Side-chain requirements for a nanobody against ribosomal protein eL30

A surface that mixes exposed backbone, apolar side chains and positive charge poses an awkward chemical problem: a binder must cover the greasy parts without leaving polar groups stripped of water and unpaired. The site considered here is such a surface, on large ribosomal subunit protein eL30 from a Hadesarchaea archaeon, and the binder is a 119-residue nanobody. All structures and binding effects described here come from computation, and none from laboratory measurement.

Target sequence: MDMEKELARAMQTGKVVLGTDRSLKAVKRGEAKLVILASNCPEDVADDFKHYSKISELKVIHLDKNSRELGIICGVPFTVNVLAVIDPGDSAILSAVGSG

Starting nanobody: QVKLQESGGGLVQPGESLTLSCAVSVRDLSDIWMGWYRQAPGKQREMVASINMGGNAIYLDSVKGRFTVSRDNTKNTVKLQMNSLKPEDTAIYYCNAFLRNPDWNRVYWGQGTQVTVSS

Predicted complex (target, then binder):
């Protein structure tokens, strides 16, 4: 399963929030189904999201892509440290992480 | 439904200019970044230029001073003026629209247009 392809599809057809603060808010509201962290996401930031994955059904993964690369995958003109998927849309992104 | 329609690619000689244009048909969206990405064979896609509704633009370092992105907010069109073209600028150029909703984001891509700078 190509996570990068599925993320791009989720950006086109689903509901994805970008950025640490917006992602954490979505997680705290129980709206996020998946959190993706860039490979260079600061450890203290990543730990906040990992905490929520231990106490809920939230999936949290690191991509092997830095924040610049993740921004390009998402099709946005800035770096992305963290993103949260609220609705996968037409993508199989939630199935991809579940099969691991 | 958002549709992106690109035009303006082609074959040019080094030092020449091209203008790319892209129309974005949107319905009630107010916070849009529009711009251009490119991908050469065997290379990763890269952001070339992007501009928001307020006219704030971001550029790839290697094109600063040569390329200018602009937009017409009335027509939701974005243009890329490419001056002093170099063989290294050869790539497929993709129009891109990034739509920010208060709670989430959505992105659209064009089909791409070839720009070739020969010799």
């Amino acid at each position: 399963m190509d996570m990068e392809k599925e993320l791009a599809r989720a950006m086109q057809t689903g509901k994805v929030v970008l950025g640490t603060d917006r992602s954490l808010k979505a997680v705290k509201r129980g709206e996020a189904k998946l959190v993706i962290l860039a490979s260079n996401c600061p450890e203290d930031v990543a730990d906040d999201f990992k905490h929520y994955s231990k106490i809920s059904e939230l999936k949290v993964i690191h991509l092997d892509k830095n924040s610049r690369e993740l921004g390009i995958i998402c099709g946005v003109p800035f770096t992305v440290n963290v993103l949260a998927v609220i609705d996968p849309g037409d993508s199989a992104i939630l199935s991809a992480v579940g099969s691991g | 439904q958002v549709k992106l329609q690109e035009s303006g690619g082609g074959l040019v000689q080094p030092g020449e200019s091209l203008t790319l244009s892209c129309a974005v048909s949107v319905r009630d969206l107010s916070d849009i970044w529009m711009g251009w990405y490119r991908q050469a064979p065997g290379k990763q896609r890269e952001m070339v230029a992007s501009i928001n509704m307020g006219g704030n633009a971001i550029y790839l370092d290697s094109v600063k001073g040569r390329f200018t992105v602009s937009r017409d907010n009335t027509k939701n069109t974005v243009k890329l003026q490419m001056n002093s073209l170099k063989p290294e600028d050869t790539a497929i150029y993709y129009c891109n629209a990034f739509l920010r909703n208060p709670d989430w984001n959505r992105v659209y891509w064009g089909q791409g247009t070839q720009v070739t700078v020969s010799s």

Numbering is sequential along each chain and follows no antibody scheme. In the starting model, the nanobody's CDR3 lies along the target from Met11 to Leu18, where a helix turns into a strand. Residues of its framework and other CDRs meet target Ile72 and the loop from Gly75 to Pro77. Each design below carries one or more swaps in the nanobody and is compared with the working design, the best so far.

1. Three CDR3 swaps, p.Pro102Gly, p.Asp103Glu and p.Asn105Ser, together come out ahead in the prediction. Gly102 grazes target Arg22, and Glu103 forms a salt bridge with it, whereas Asp103 only brushed target Val17 and Ile86. Ser105 keeps the main-chain hydrogen bond to target Val16 but loses asparagine's second bond there and its contact with Leu18. Charge pairing and a freer loop may both help, though this design cannot apportion credit. All three swaps are carried forward.

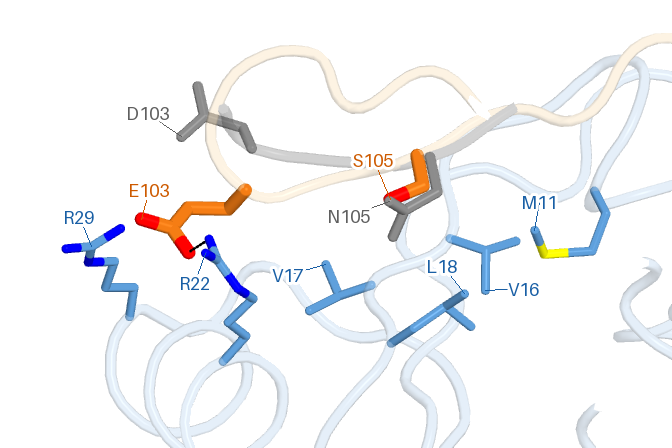
The p.Asn105Ser and p.Asp103Glu swaps near target Val16, Leu18 and Arg22, with old side chains gray, new ones orange and target residues blue. In every panel, a dashed line is a polar contact in that particular model; a bond that most other predictions lack is treated as absent in the text.

2. With p.Val107Ser, in CDR3, the design comes out ahead in the prediction. Like valine, serine rests against target Met11 and bonds to it backbone to backbone, and it adds a hydrogen bond to the main chain of target Cys74. Framework residues Tyr37 and Arg45 gain contact with target Ile72, suggesting that a smaller side chain lets the surfaces settle together. Ser107 joins the working design.

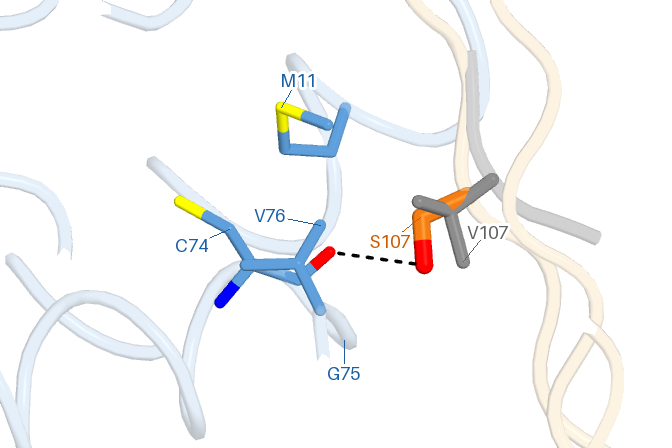
The p.Val107Ser swap beside target Met11, Cys74 and Gly75.

3. Combining p.Ser50Ala in CDR2 with p.Trp104Leu and p.Ser107Asp in CDR3 puts the design far behind in the prediction. The original residues touch target Pro77, Lys15, and Met11 and Cys74, respectively. The variant cannot be placed reliably on the target, so its contacts are unknown and this design alone singles out no swap.

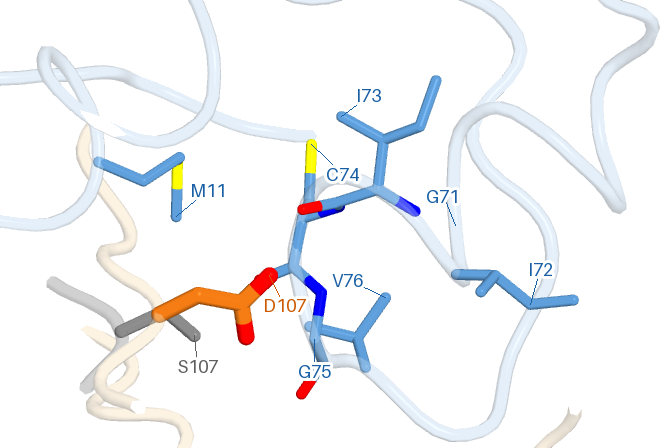
The p.Ser107Asp swap laid onto the earlier design's pose, near target Met11, Cys74 and Gly75.

4. The CDR3 set p.Phe98Asn, p.Ser105Lys and p.Tyr108Phe comes out far behind in the prediction. Lys105 keeps the backbone bond to target Val16, and Phe108 still lies against target Gln12. Asn98, however, trades phenylalanine's contact with target Leu18 and Val76 for a hydrogen bond to the Cys74 backbone. Uncovering that apolar patch is a plausible cost, although the swaps are not tested separately.

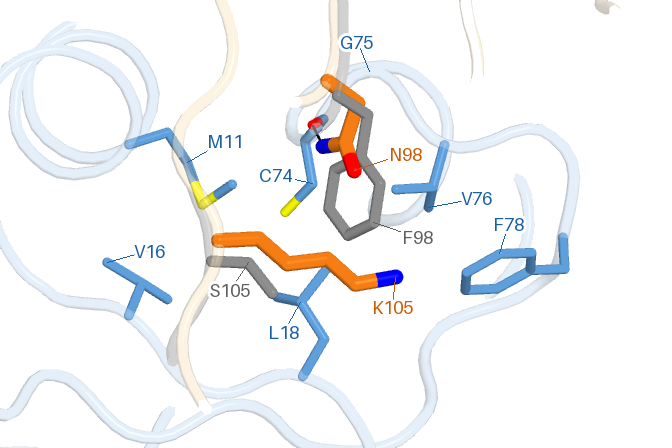
The p.Phe98Asn and p.Ser105Lys swaps among target Val16, Leu18, Cys74 and Val76.

5. The CDR2 swap p.Ile58Met comes out level in the prediction. Both side chains lean on target Pro77, whose ring seems equally well served by a branched or a flexible apolar neighbour. The working design keeps Ile58.

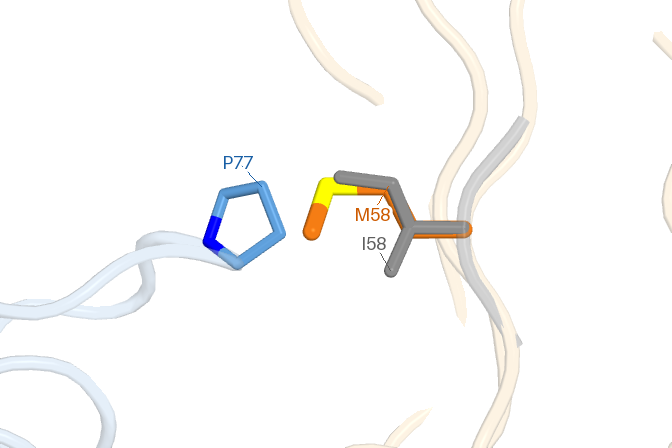
The p.Ile58Met swap next to target Pro77.

6. For p.Trp104Tyr, the prediction is essentially unchanged. Tyrosine preserves tryptophan's contact with target Lys15 and also reaches target Val17 and Ile86, without evident benefit. Either aromatic ring can presumably cover the lysine's hydrocarbon stem, and Trp104 stays.

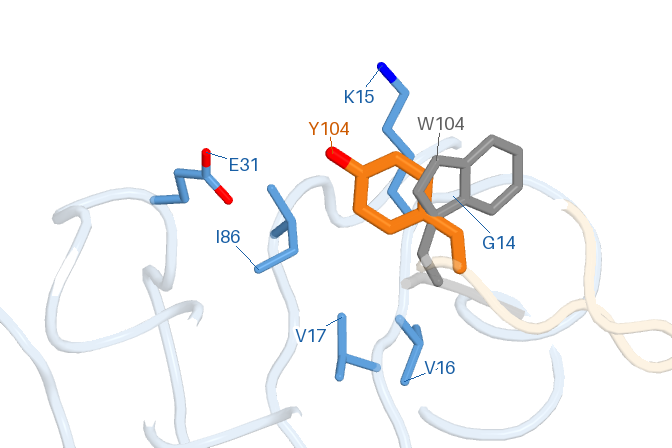
The p.Trp104Tyr swap by target Lys15, Val17 and Ile86.

7. A design with p.Arg106Leu, in CDR3, comes out neither ahead nor behind in the prediction. Arginine touches target Thr13 and hydrogen-bonds to the Gly14 backbone, while leucine only skims target Met11, Gln12 and Gly14. Elsewhere, binder Glu103 gains a salt bridge to target Arg29 but nears the like-charged Glu31. The arginine's contacts appear dispensable, though it is retained.

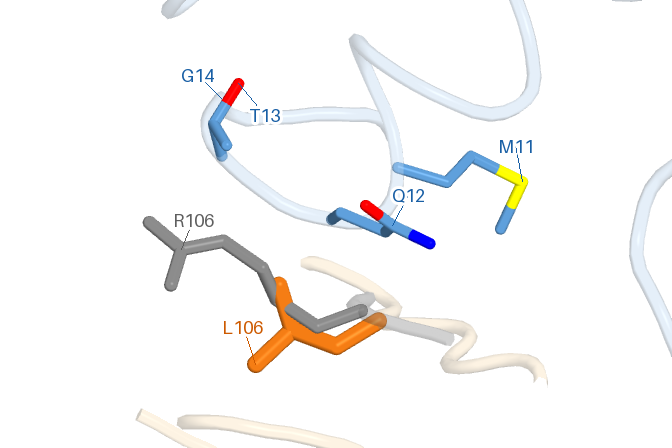
The p.Arg106Leu swap along target Met11, Gln12, Thr13 and Gly14.

8. Reverting one earlier swap with p.Glu103Asp leaves the prediction about even. The salt bridge moves from target Arg22 to Arg29, so either acid seems able to find a partner on this basic flank. Glutamate's extra length is therefore unlikely to explain the gain in design 1. Glu103 remains.

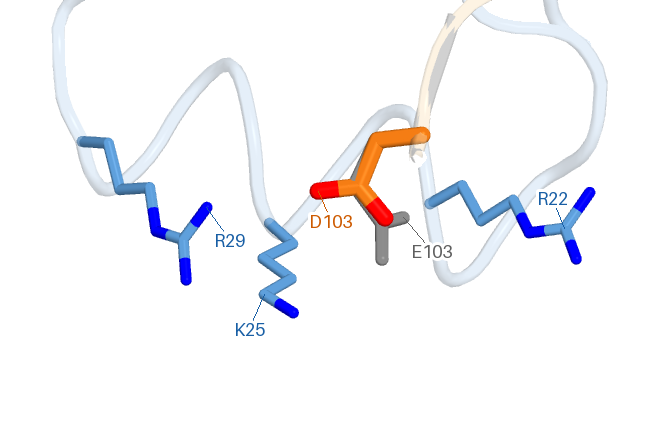
The p.Glu103Asp swap near target Arg22, Lys25 and Arg29.

9. Introducing p.Trp104Lys sends the design far behind in the prediction. The new lysine still touches target Lys15, while binder Arg106 loses contact with target Thr13. Since tryptophan and tyrosine perform alike here, the likely cost is replacing a neutral ring with a positive charge beside another positive charge.

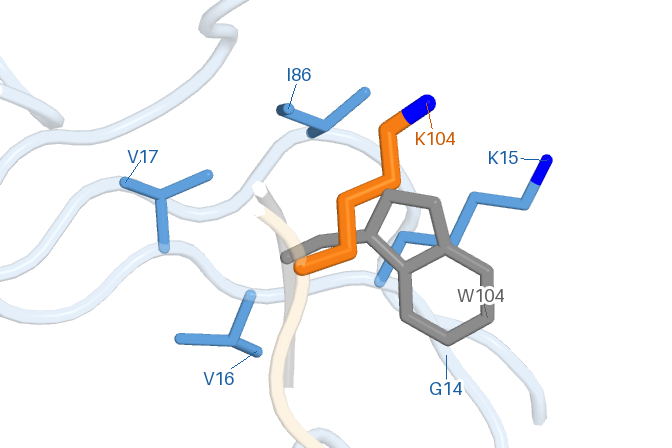
The p.Trp104Lys swap beside target Lys15 and Val17.

10. The p.Ser107Ala design comes out on a par in the prediction. Alanine keeps both interactions with target Met11 and touches Gly75, but cannot hydrogen-bond to Cys74. The bond to the target Gly75 backbone passes from binder Tyr37 to Asn96. Small size thus seems to matter more than the hydroxyl, and Ser107 is kept.

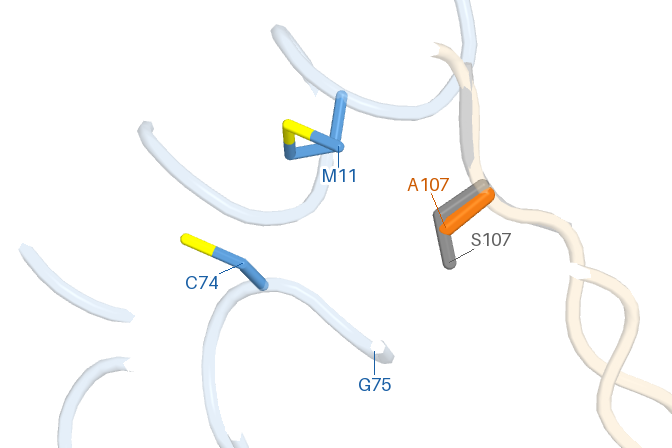
The p.Ser107Ala swap between target Met11, Cys74 and Gly75.

11. With p.Ser107Pro, the design comes out far behind in the prediction, and no dependable binding arrangement emerges. Proline lacks an amide hydrogen and restricts the main chain, so it probably disrupts the backbone pairing with target Met11 that valine, serine and alanine all support.

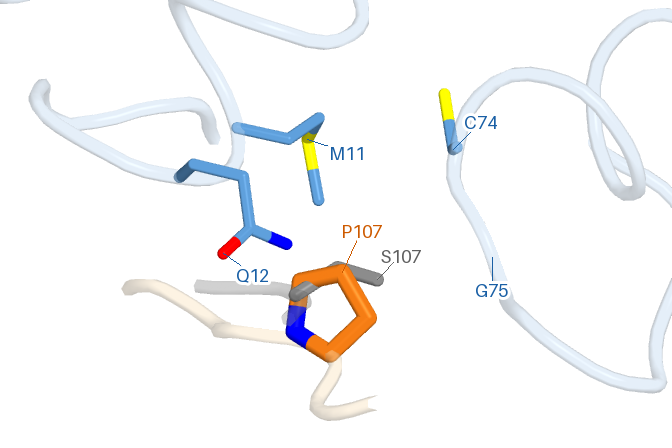
The p.Ser107Pro swap near target Met11, Gln12 and Cys74.

12. Tested alone, p.Ser107Asp falls far behind in the prediction. Again the complex cannot be modelled with confidence. A carboxylate in serine's place would probably lose its water against target Met11 and the Cys74 backbone, with no countercharge. This swap could by itself account for design 3, leaving the other two swaps there unjudged.

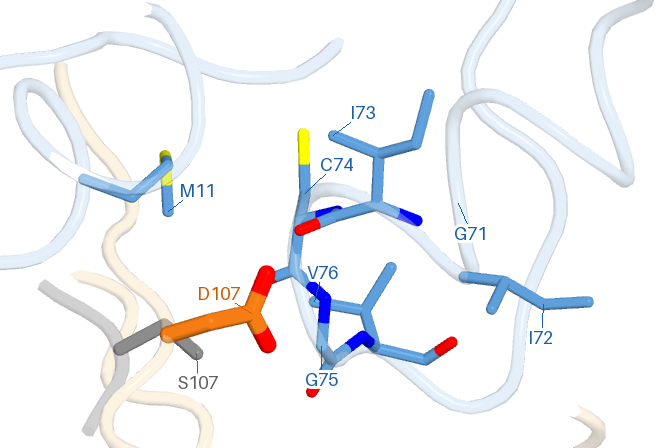
The p.Ser107Asp swap laid onto the earlier design's pose, among target Met11, Cys74, Gly75 and Val76.

13. In CDR3, p.Arg100Pro comes out far behind in the prediction. Arginine lies against the like-charged target Arg22, which proline scarcely reaches. That repulsion goes, and binder Glu103 and Ser105 gain hydrogen bonds to Arg22. Yet Tyr37 loses its bond to target Gly75, and Ser50 and Ile58 leave target Pro77. Proline may reshape CDR3 enough to unseat the rest of the interface.

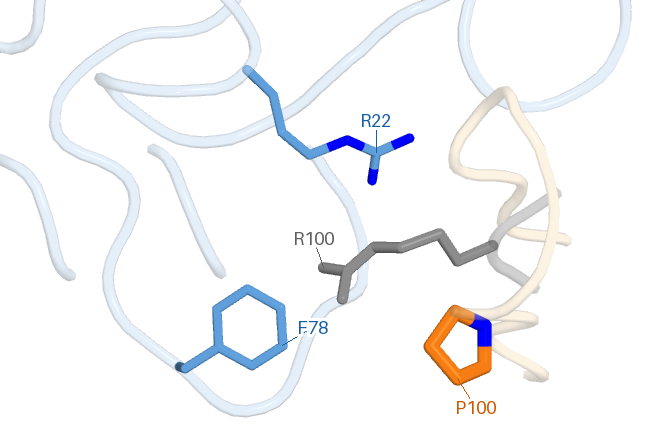
The p.Arg100Pro swap near target Arg22 and Phe78.

14. The p.Asn96Asp design, altered at the base of CDR3, lands far behind in the prediction. Both residues sit against target Gly75, though binder Ser107 loses its close packing with target Met11. As the shape hardly changes, the penalty probably comes from placing a negative charge against the target's backbone.

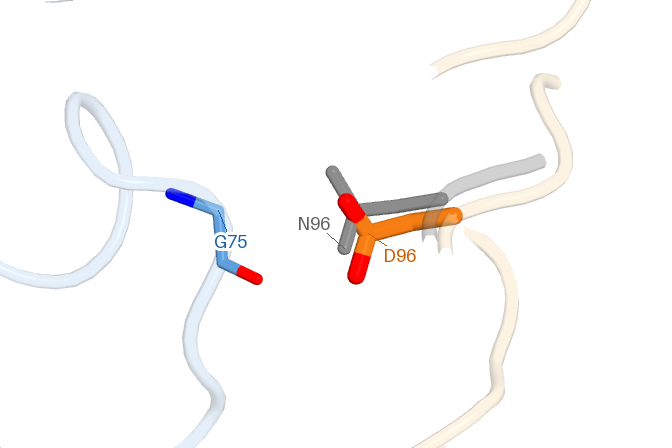
The p.Asn96Asp swap against target Gly75.

15. Swapping p.Arg100Asp brings the design out ahead in the prediction. Two neighbouring positive charges give way to a salt bridge between Asp100 and target Arg22. Aspartate seems to turn repulsion into attraction without proline's constraint on the backbone. Asp100 enters the working design.

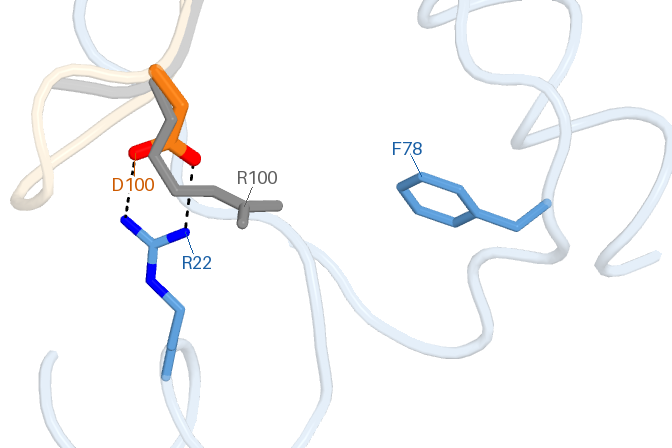
The p.Arg100Asp swap with target Arg22 and Phe78.

16. The p.Ser107Lys design comes out far behind in the prediction, with its position on the target unresolved. Lysine is probably too long and too polar for serine's niche between target Met11 and Cys74. Both signs of charge have now fared badly here.

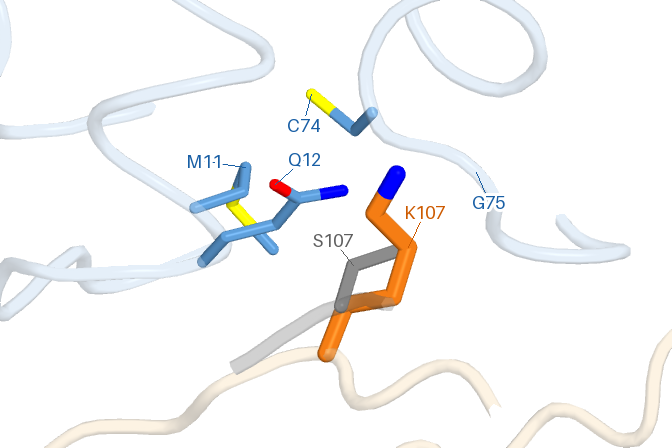
The p.Ser107Lys swap by target Met11, Gln12 and Cys74.

17. With p.Tyr108Asp, the design comes out behind in the prediction. Tyrosine lies against target Gln12, whereas aspartate makes only glancing contact, and binder Arg106 slips off target Thr13. A broad ring appears to cover this end of the helix better than a short acid.

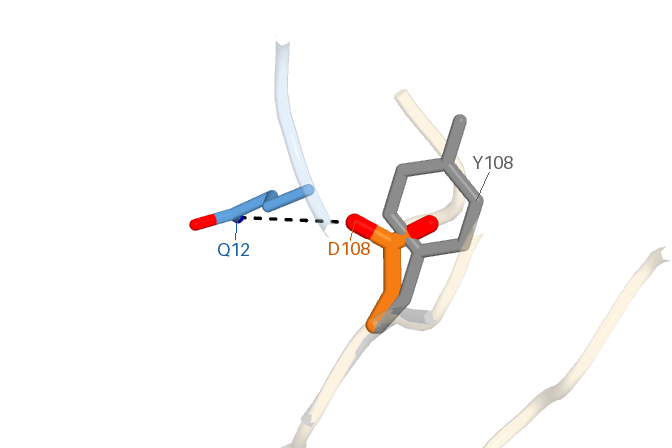
The p.Tyr108Asp swap next to target Gln12.

18. Restoring the starting residue through p.Gly102Pro leaves the design behind in the prediction. Both residues merely graze target Arg22, so local contacts do not explain the result, although binder Ile58 loses touch with target Pro77. Glycine's backbone freedom may suit the loop, and may have contributed in design 1.

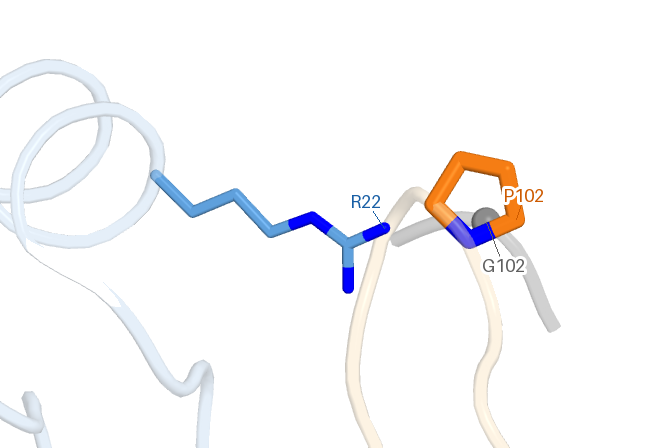
The p.Gly102Pro swap near target Arg22.

19. The p.Asn96Ile swap comes out far behind in the prediction. Isoleucine makes less contact with target Gly75 than asparagine does, binder Tyr37 loses its hydrogen bond there, and Arg45 parts from target Ile72. Taken with design 14, this suggests that the position needs a compact group that is polar but uncharged.

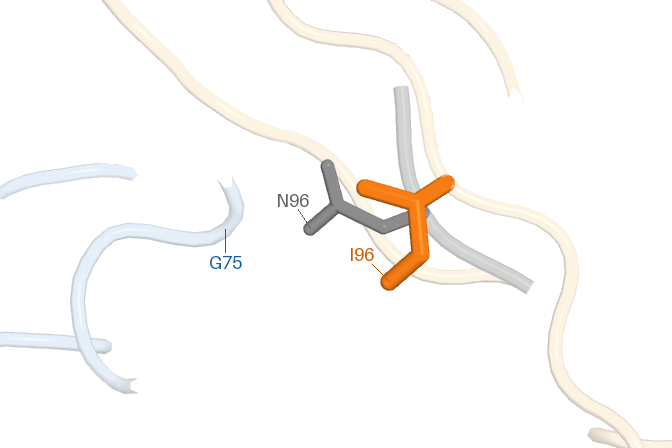
The p.Asn96Ile swap beside target Gly75.

The best overall is design 15, which carries p.Arg100Asp, p.Pro102Gly, p.Asp103Glu, p.Asn105Ser and p.Val107Ser. It comes out far ahead of the starting nanobody in the prediction, and its interface is modelled with confidence.

Final nanobody: QVKLQESGGGLVQPGESLTLSCAVSVRDLSDIWMGWYRQAPGKQREMVASINMGGNAIYLDSVKGRFTVSRDNTKNTVKLQMNSLKPEDTAIYYCNAFLDNGEWSRSYWGQGTQVTVSS

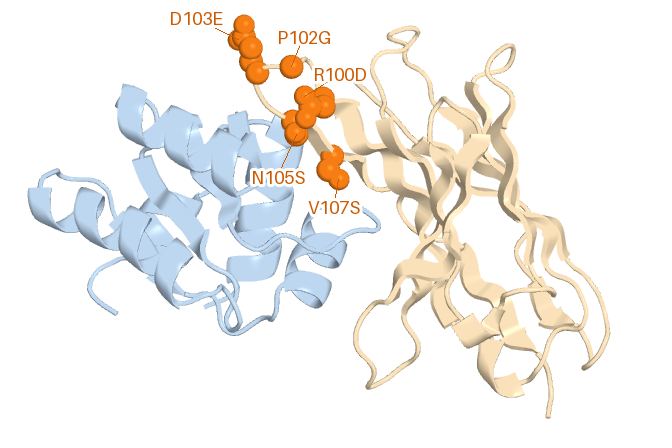
The whole final complex, with the target pale blue, the binder pale orange and side chains that differ from the start as orange spheres.

The predictions favor a CDR3 that pairs its backbone with the target, from binder position 105 to Val16 and from 107 to Met11. Position 107 does best with serine or alanine. Around the target's Gly75 to Pro77 loop, the favored design keeps a neutral Asn96 and hydrogen bonds from Tyr37, with Trp33, Ser50 and isoleucine or methionine at 58 covering the proline. Phe98 covers target Met11, Leu18 and Val76, although its importance rests on a combined swap.

Toward the edges, the predictions favor an acid at binder position 100 opposite target Arg22, glycine at 102, and aromatic rings at 104 and 108 against target Lys15 and Gln12. Position 103 accepts either acid, and 106 accepts arginine or leucine. They disfavor proline at 100, 102 or 107, either charge at 107, aspartate or isoleucine at 96, lysine at 104 and aspartate at 108. In these models, a new charge helps where the target offers an opposite one, while the core is best kept neutral and closely fitted.